The target is a bacterial fructose-6-phosphate aldolase.

Target sequence: MVNVTLCFSAGQALLAAKAGAAFISPFVGRLDDICLDGLDLIADICTIYNNYEFKTEVLVASVRNPVHIIESAKMGADVATCPPNVIRQLYKHPLTDKGLAAFVEDWKNTGQSIL

Starting minibinder sequence: GERVVYEVTSDKGRADMVQRALMLFMLLLEELIEMADPDESATFNFGKVPDPDEDANSVRLTFYRRVGDRRIRLTATLYVKGNSARIVVTSEDQ

This is the structural model for those sequences.
């Protein structure tokens, strides 16, 4: 199983897929750091892979915020890796927080704990 | 490794069960994120995730924690099938 990482161009992704890579890992945030739109790379890779039904999975790396995750999912990417705090940002919402407080109290009454 | 399973059902129907399962899952994710090393990448699969139960919808996230020299993989998976849900939390030394 081959994961081609440090992908910064659609050309690299095309060659990797034709070579039979299981995963391609494009780096979104690093492109943003040099004033390029890293999500354009994700869109290009996903379009090419869908056009030819390549089996290579798109593992989005260098994720900095929830927008990178959501936009990549809309484009058809398969996996994201990111700092843990970005995962929290996906589901944190003021209205949800109120419901969670009530749920936490009920959960404590069961005596269960995580790990 | 360690493995903990949380079962979720509801007398009020499937929609209530799913809501309770998602709220519990978010609570467990908060705990795992607090345990995780912020410098280690988390992984979220939203596409082609291998599912040991083909008939279940699933969500899986993986985090890493460091305790001294030990690196521990923490995985939370939510499974929803029919009128029930399970959340499985594991920890494994690396």
């Amino acid at each position: 199983m081959v994961n081609v990482t440090l992908c910064f161009s659609a050309g690299q992704a095309l060659l990797a897929a034709k070579a039979g890579a299981a995963f391609i890992s494009p780096f979104v945030g690093r492109l943003d750091d040099i004033c390029l739109d890293g999500l354009d790379l994700i869109a290009d890779i996903c379009t090419i892979y869908n056009n030819y039904e390549f089996k290579t999975e798109v593992l989005v790396a260098s994720v900095r915020n929830p927008v990178h995750i959501i936009e990549s999912a809309k484009m058809g990417a398969d996996v994201a890796t990111c700092p843990p705090n970005v995962i929290r940002q996906l589901y944190k919402h003021p209205l949800t927080d109120k419901g969670l407080a009530a749920f936490v109290e009920d959960w404590k009454n069961t005596g269960q704990s995580i790990l | 490794g360690e493995r903990v399973v949380y079962e979720v059902t509801s007398d009020k129907g499937r929609a209530d069960m799913v809501q309770r399962a998602l709220m519990l899952f978010m609570l467990l994710l908060e705990e795992l994120i607090e345990m995780a090393d912020p410098d280690e990448s988390a992984t979220f699969n939203f596409g082609k995730v291998p599912d040991p139960d083909e008939d279940a919808n699933s969500v899986r996230l993986t985090f890493y924690r460091r305790v001294g020299d030990r690196r521990i993989r923490l995985t939370a998976t939510l499974y929803v099938k029919g009128n029930s849900a399970r959340i499985v939390v594991t920890s494994e030394d690396q």

Nothing here is measured in the laboratory: all structures and binding effects are computational predictions.

V89I changes the binder's Val89, a fifth-strand residue that only grazes the target's Leu115. Compared with the parent (the best design so far, initially the starting one), is this variant a better binder, a worse one or equivalent?

It is predicted to be equivalent, so the parent stays. Ile89 makes no lasting contact, which suggests its extra carbon adds little to the interface.

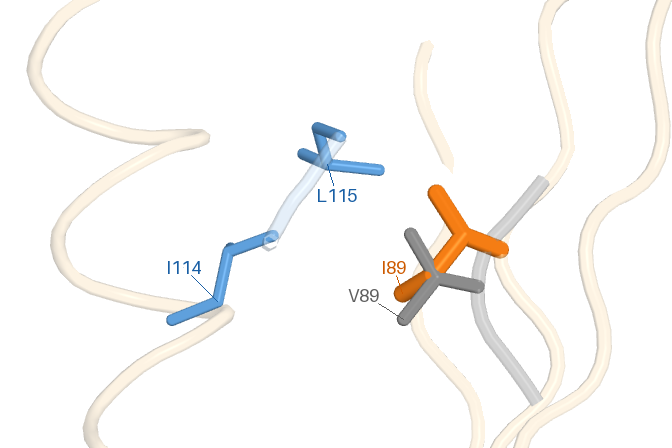
V89I is shown near target Ile114 and Leu115, with the old side chain gray, the new one orange and target residues blue. Here and below, any dashes link polar atoms that lie close in one sampled model; the description keeps to bonds found in a majority of the models.

L74A shortens the binder's Leu74, which lies in the fourth strand without a steady target contact. After this replacement, does binding go down?

No, predicted binding stays level, and the parent is kept. Ala74 is likewise out of contact, which probably explains the tolerance.

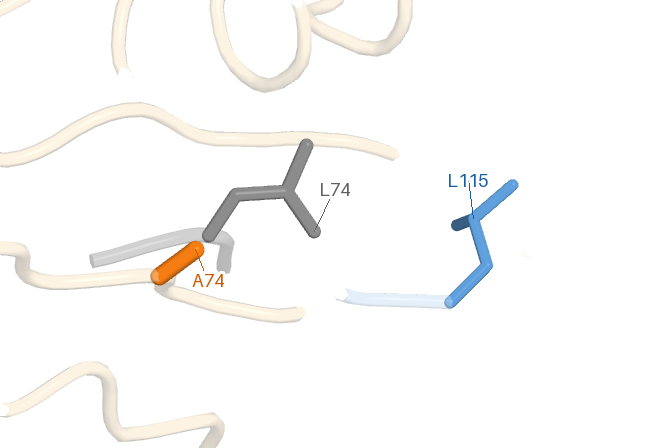
L74A is shown with target Leu115.

L28F+G47P changes the binder's Leu28, which rests against target Ile114 from the first helix, and Gly47, a loop residue with a backbone hydrogen bond to target Asp78. Does this variant retain less affinity than the parent?

No, it retains about the same predicted affinity and is set aside. Phe28 loses Ile114, and Pro47, lacking an amide hydrogen, touches Asp78 without the bond. Neither original interaction appears essential here.

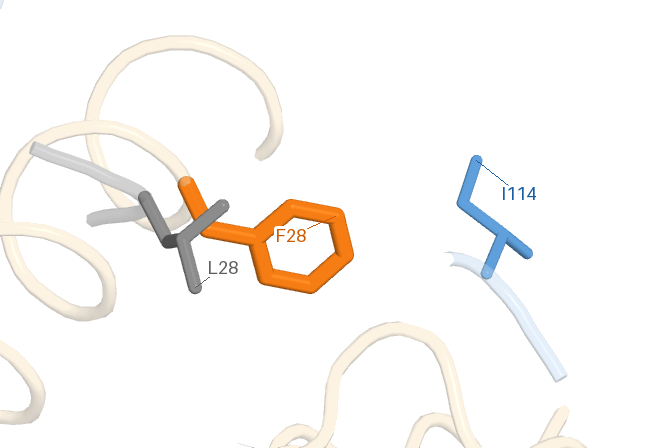
L28F is shown with target Ile114.

E30D+F44L alters two binder residues. Glu30, in the first helix, forms a salt bridge with target Arg88 and hydrogen bonds with Tyr91. Phe44, in the second strand, pairs its backbone with target Ala80 and touches Leu90. What is the binding outcome?

An improvement is predicted, and this variant becomes the parent. Asp30 keeps the hydrogen bonds, lies against Tyr91 and forms its salt bridge with target Lys92. Leu44 keeps the backbone pairing but leaves Leu90. The shorter acid may fit better beside Tyr91, although this variant cannot separate the two replacements.

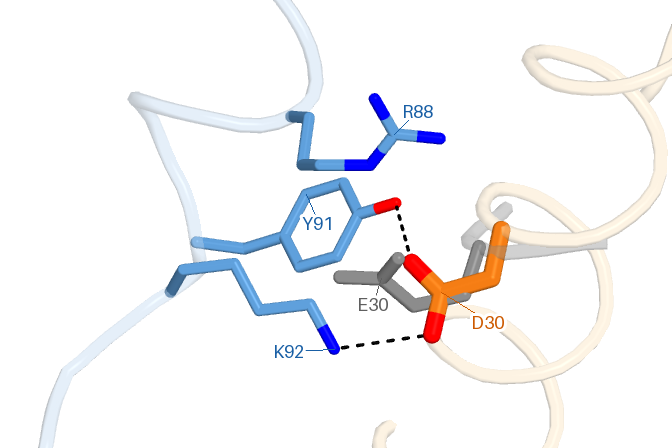
E30D is shown with target Arg88, Tyr91 and Lys92.

F46L changes the binder's loop residue Phe46, which touches target Ile69, Ala73 and Ala77 through Ala80, and bonds to the backbone of Asp78. After this replacement, how well does the design bind?

Probably better than before, by the prediction, so F46L is carried forward. Leu46 gives up Ile69 and Ala80 but keeps the rest, while binder Gly47 gains a backbone bond to Asp78. A smaller hydrophobic side chain may let the loop settle closer to the target.

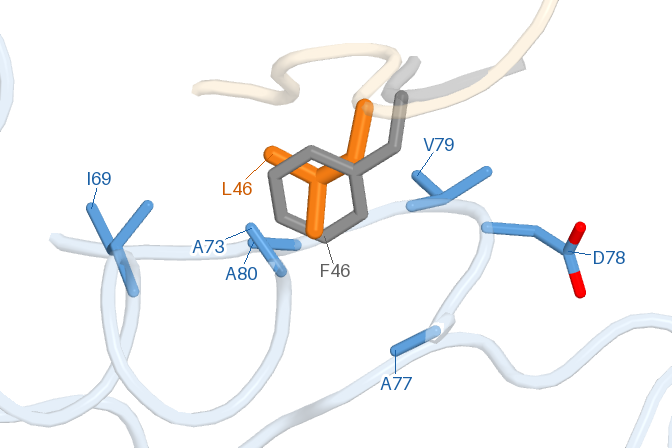
F46L is shown with target Ile69, Ala73 and Ala77 through Ala80.

L44F restores the ring at binder position 44, where leucine's only steady contact is its backbone bond to target Ala80. Does this undermine what the parent does well?

No, it is predicted to keep pace, and Leu44 stays. Phe44 reaches target Ile69, Ile87 and Leu90 without evident benefit. Because the two residues perform alike here, E30D is the likelier source of the gain from E30D+F44L.

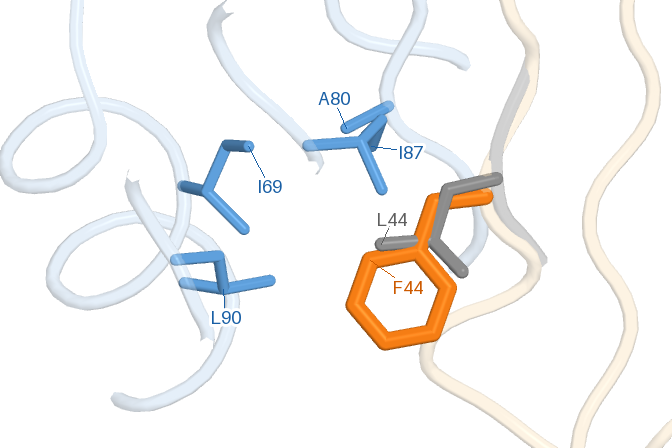
L44F is shown with target Ile69, Ala80, Ile87 and Leu90.

V4Y enlarges the binder's Val4, a first-strand residue with no consistent target contact. Is the result a better binder, a worse one or equivalent?

The computed result is equivalent, leaving the parent unchanged. Tyr4 reaches target Leu115, but that residue ends the modelled chain and may be too mobile to offer much grip.

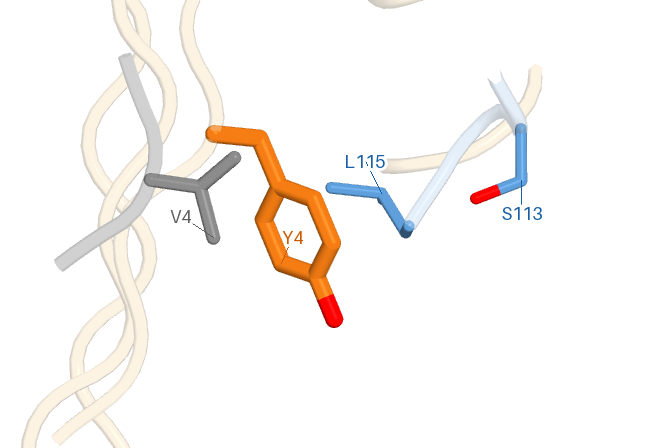
V4Y is shown with target Ser113 and Leu115.

A36M+L61Y enlarges the binder's Ala36, in a loop against target Pro84, and Leu61, in the third strand against target Ile87. After these replacements, does binding go down?

Yes, predicted binding falls sharply, and the variant is dropped. Both new residues keep their partners, but binder Asp30 loses its packing and backbone bond with target Tyr91, along with its salt bridge to Lys92. Added bulk may displace the binder's helix, though neither replacement can be blamed individually.

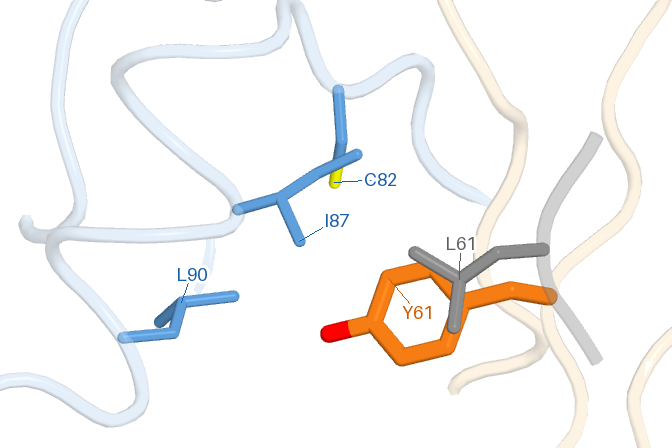
L61Y is shown with target Cys82, Ile87 and Leu90.

A36W puts tryptophan where the binder's Ala36 meets target Pro84. Does this variant retain less affinity than the parent?

Yes, it is predicted to retain less, so Ala36 stays. Trp36 still touches Pro84, but binder Phe63 loses target Ile87, and binder Gly47 loses its bond to target Asp78. Together with A36M+L61Y, this suggests there is little spare room at position 36.

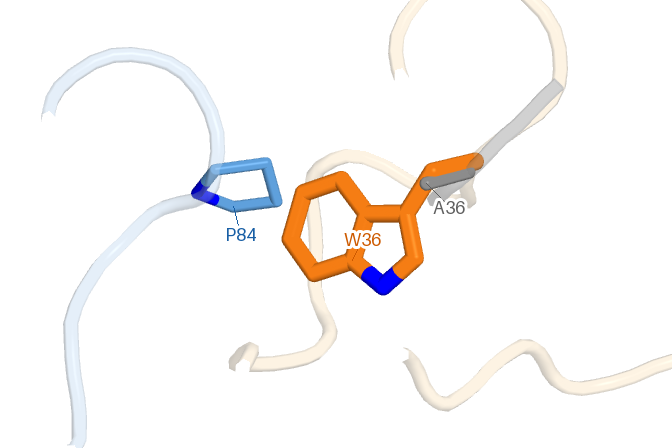
A36W is shown with target Pro84.

Y6M+E34Y changes the binder's Tyr6, which brushes target Ser113 and Ile114 from the first strand, and Glu34, which forms a salt bridge with target Arg88 from the first helix. What is the binding outcome?

No meaningful shift is predicted, and the parent stands. Met6 settles against Ile114, while Tyr34 has no stable partner. A hydrophobic gain may offset the lost charge pair, or both may matter little.

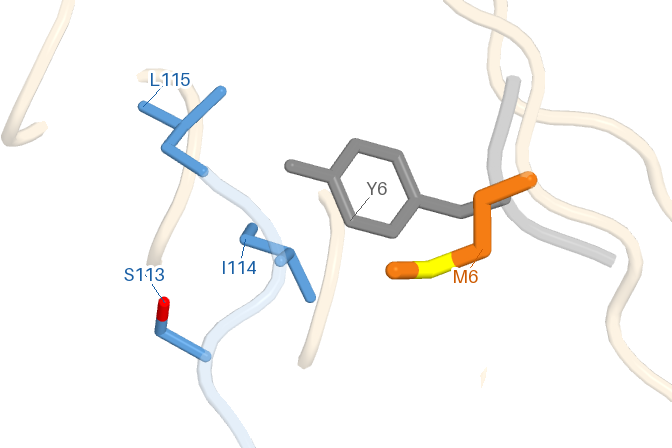
Y6M is shown with target Ser113, Ile114 and Leu115.

E31Q+L61I alters the binder's Glu31, in the first helix against target Ile114, and Leu61, against target Ile87. After these replacements, how well does the design bind?

It is expected to bind about as well as before, and neither is kept. Gln31 and Ile61 hold the same partners. Both roughly preserve size, and the charge at position 31 appears dispensable.

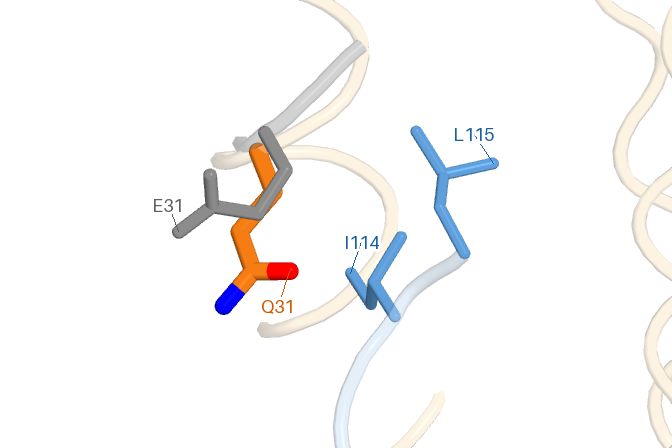
E31Q is shown with target Ile114 and Leu115.

L28F, this time alone, replaces the binder leucine lying against target Ile114. Does it undermine what the parent does well?

No, it keeps pace in the prediction, and Leu28 remains. Here Phe28 maintains the Ile114 contact, suggesting that either hydrophobic side chain serves.

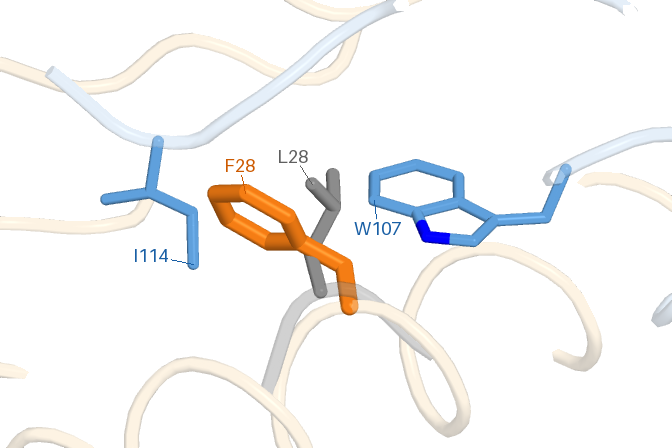
L28F is shown with target Trp107 and Ile114.

M23N puts a polar residue in place of the binder's Met23, which meets target Leu100 and Phe103 from the first helix. Is this a better binder, a worse one or equivalent?

It is modelled as equivalent, so Met23 stays. Asn23 touches both residues, implying that this contact does not require a long hydrophobic side chain.

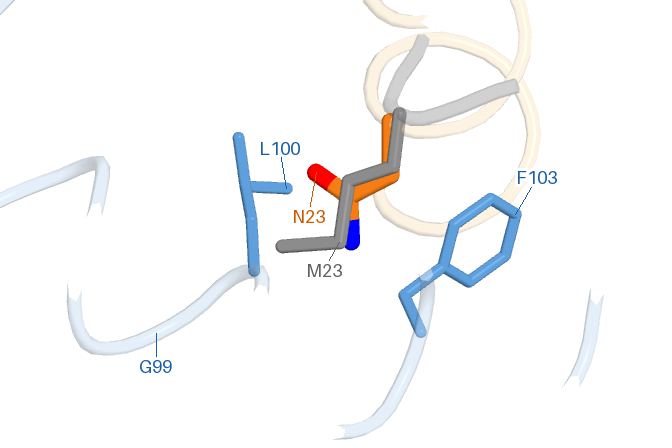
M23N is shown with target Gly99, Leu100 and Phe103.

A42P+T77S changes the binder's Ala42, a second-strand residue that pairs with the backbone of target Cys82 and touches Pro84, and Thr77, a fourth-strand residue with no steady contact. After these replacements, does binding go down?

Yes, computed binding drops steeply, and the parent is retained. Ser77 stays out of contact. Pro42 keeps a backbone bond to Cys82 and touches target Pro83, Pro84 and Ile87. However, binder Asp30 loses its backbone bond to target Tyr91 and its bridge to Lys92, and binder Ile33 also leaves Tyr91. Proline suits strands poorly and may shift the docking, although its effect is not isolated.

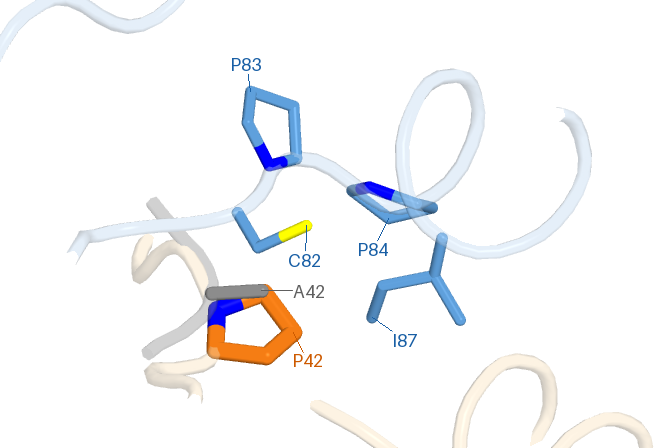
A42P is shown with target Cys82, Pro83, Pro84 and Ile87.

M26F+T43I changes the binder's Met26, in the first helix against target Tyr91, and Thr43, in the second strand against target Thr81. Does this variant retain less affinity than the parent?

No, it is predicted to hold more and becomes the parent. Phe26 and Ile43 keep the same partners, and binder Tyr6 now rests on target Ile114. Aromatic packing with Tyr91 could help, as could a larger nonpolar side chain well suited to a strand, but their contributions cannot be separated.

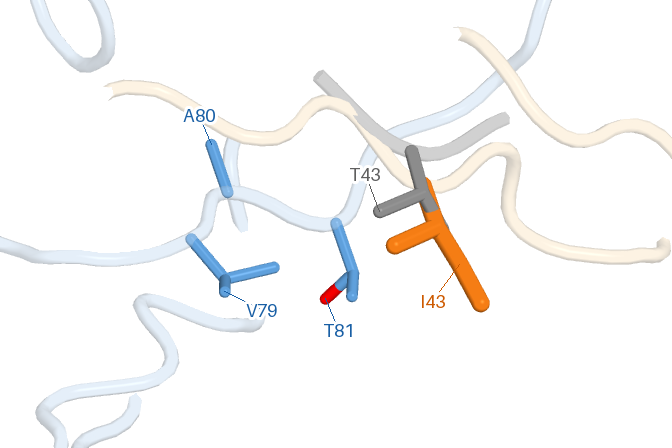
T43I is shown with target Val79, Ala80 and Thr81.

L44K+N45Y alters the binder's second strand, where Leu44 bonds to the backbone of target Ala80 and Asn45 skims target Asp78 and Val79. What is the binding outcome?

A large reduction is predicted, and the variant is discarded. Tyr45 lies against Val79, while Lys44 keeps the backbone bond and reaches target Ile87 and Leu90. Burying a charge where leucine and phenylalanine both work is a plausible cause, though Tyr45 may contribute.

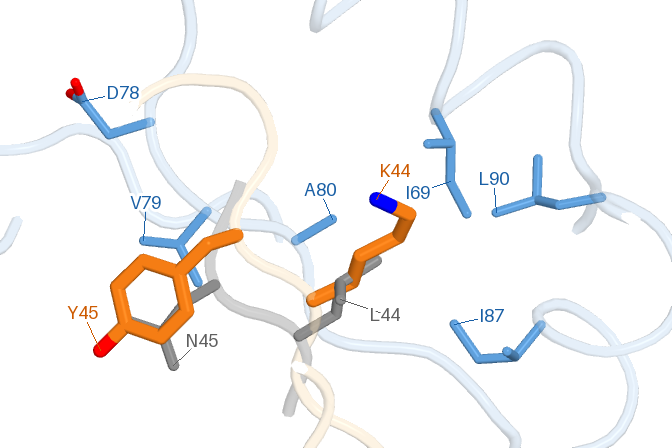
L44K+N45Y is shown with target Ile69, Asp78, Val79, Ala80, Ile87 and Leu90.

F26W+L46N changes the binder's Phe26, against target Tyr91, and Leu46, which covers target Ala73 and Ala77 through Ala80. After these replacements, how well does the design bind?

Probably less well, according to the prediction, so the parent stays. Trp26 keeps Tyr91 and adds target Thr96. Asn46 hydrogen bonds to the backbones of Ala77 and Asp78 but packs only against Asp78. Lost hydrophobic coverage is a likely cost, although the larger ring could also matter.

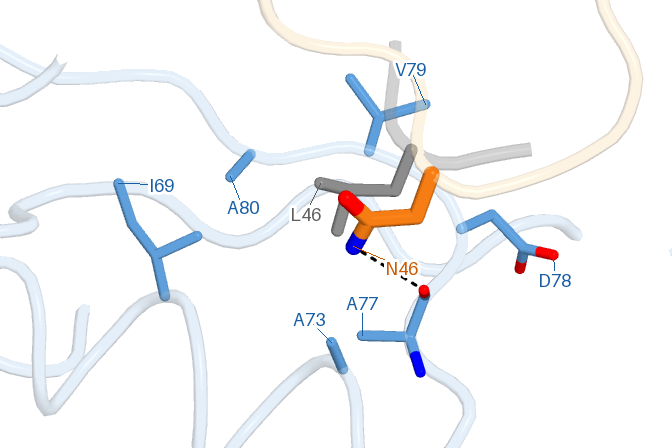
L46N is shown with target Ile69, Ala73 and Ala77 through Ala80.

M23F+S41P changes the binder's Met23, against target Leu100 and Phe103, and Ser41, a loop residue in faint contact with target Thr81 and Cys82. Does this undermine what the parent does well?

No, it is expected to keep pace, and it is not adopted. Phe23 adds target Thr96, while Pro41 remains peripheral. As with M23N, position 23 appears permissive.

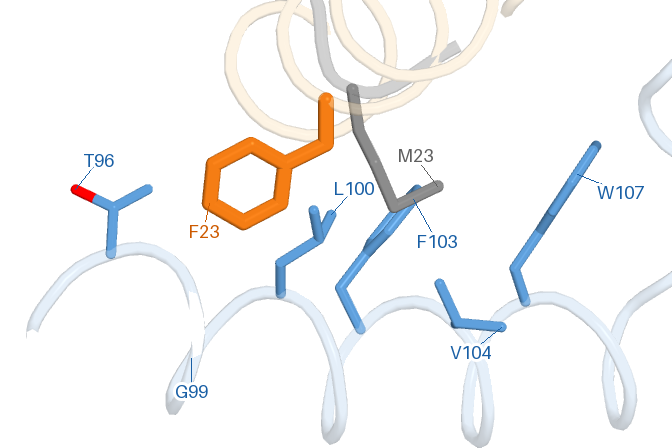
M23F is shown with target Thr96, Leu100, Phe103 and nearby residues.

The best design overall carries E30D+F44L, F46L and M26F+T43I. It is predicted to bind far better than the starting design, and its interface is modelled with confidence.

Final sequence: GERVVYEVTSDKGRADMVQRALMLFFLLLDELIEMADPDESAILNLGKVPDPDEDANSVRLTFYRRVGDRRIRLTATLYVKGNSARIVVTSEDQ

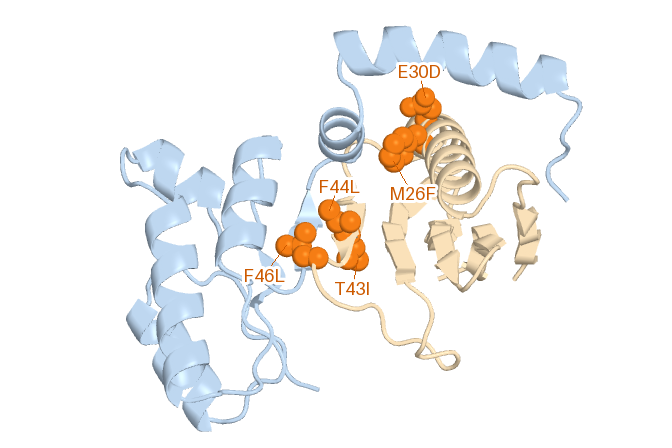
The final complex is shown with the target pale blue, the binder pale orange and the side chains that differ from the start as orange spheres.

For this target, the predictions favor a binder that combines backbone pairing with helix packing. Binder Ala42, Leu44 and Leu46 bond to the backbones of target Cys82, Ala80 and Asp78. Position 44 accepts leucine or phenylalanine, while position 46 does best with a medium-sized hydrophobic side chain. On the binder's helix, a short acid at 30 appears to suit target Arg88, Tyr91 and Lys92, with hydrophobic Leu29 and Ile33 also meeting Tyr91. Binder Phe26 and Ile43 are favored as a pair. Small Ala36 and nonpolar Leu61 and Phe63 on the binder complete the cover over target Pro84 and Ile87.

The predictions disfavor bulk at binder position 36. With less certainty, because each comes with a second replacement, they also argue against proline at 42, lysine at 44, asparagine at 46 and tyrosine at 61. Binder positions 4, 23, 28, 74 and 89 tolerate the replacements tried without benefit, and extra contacts alone do not reliably improve predicted binding.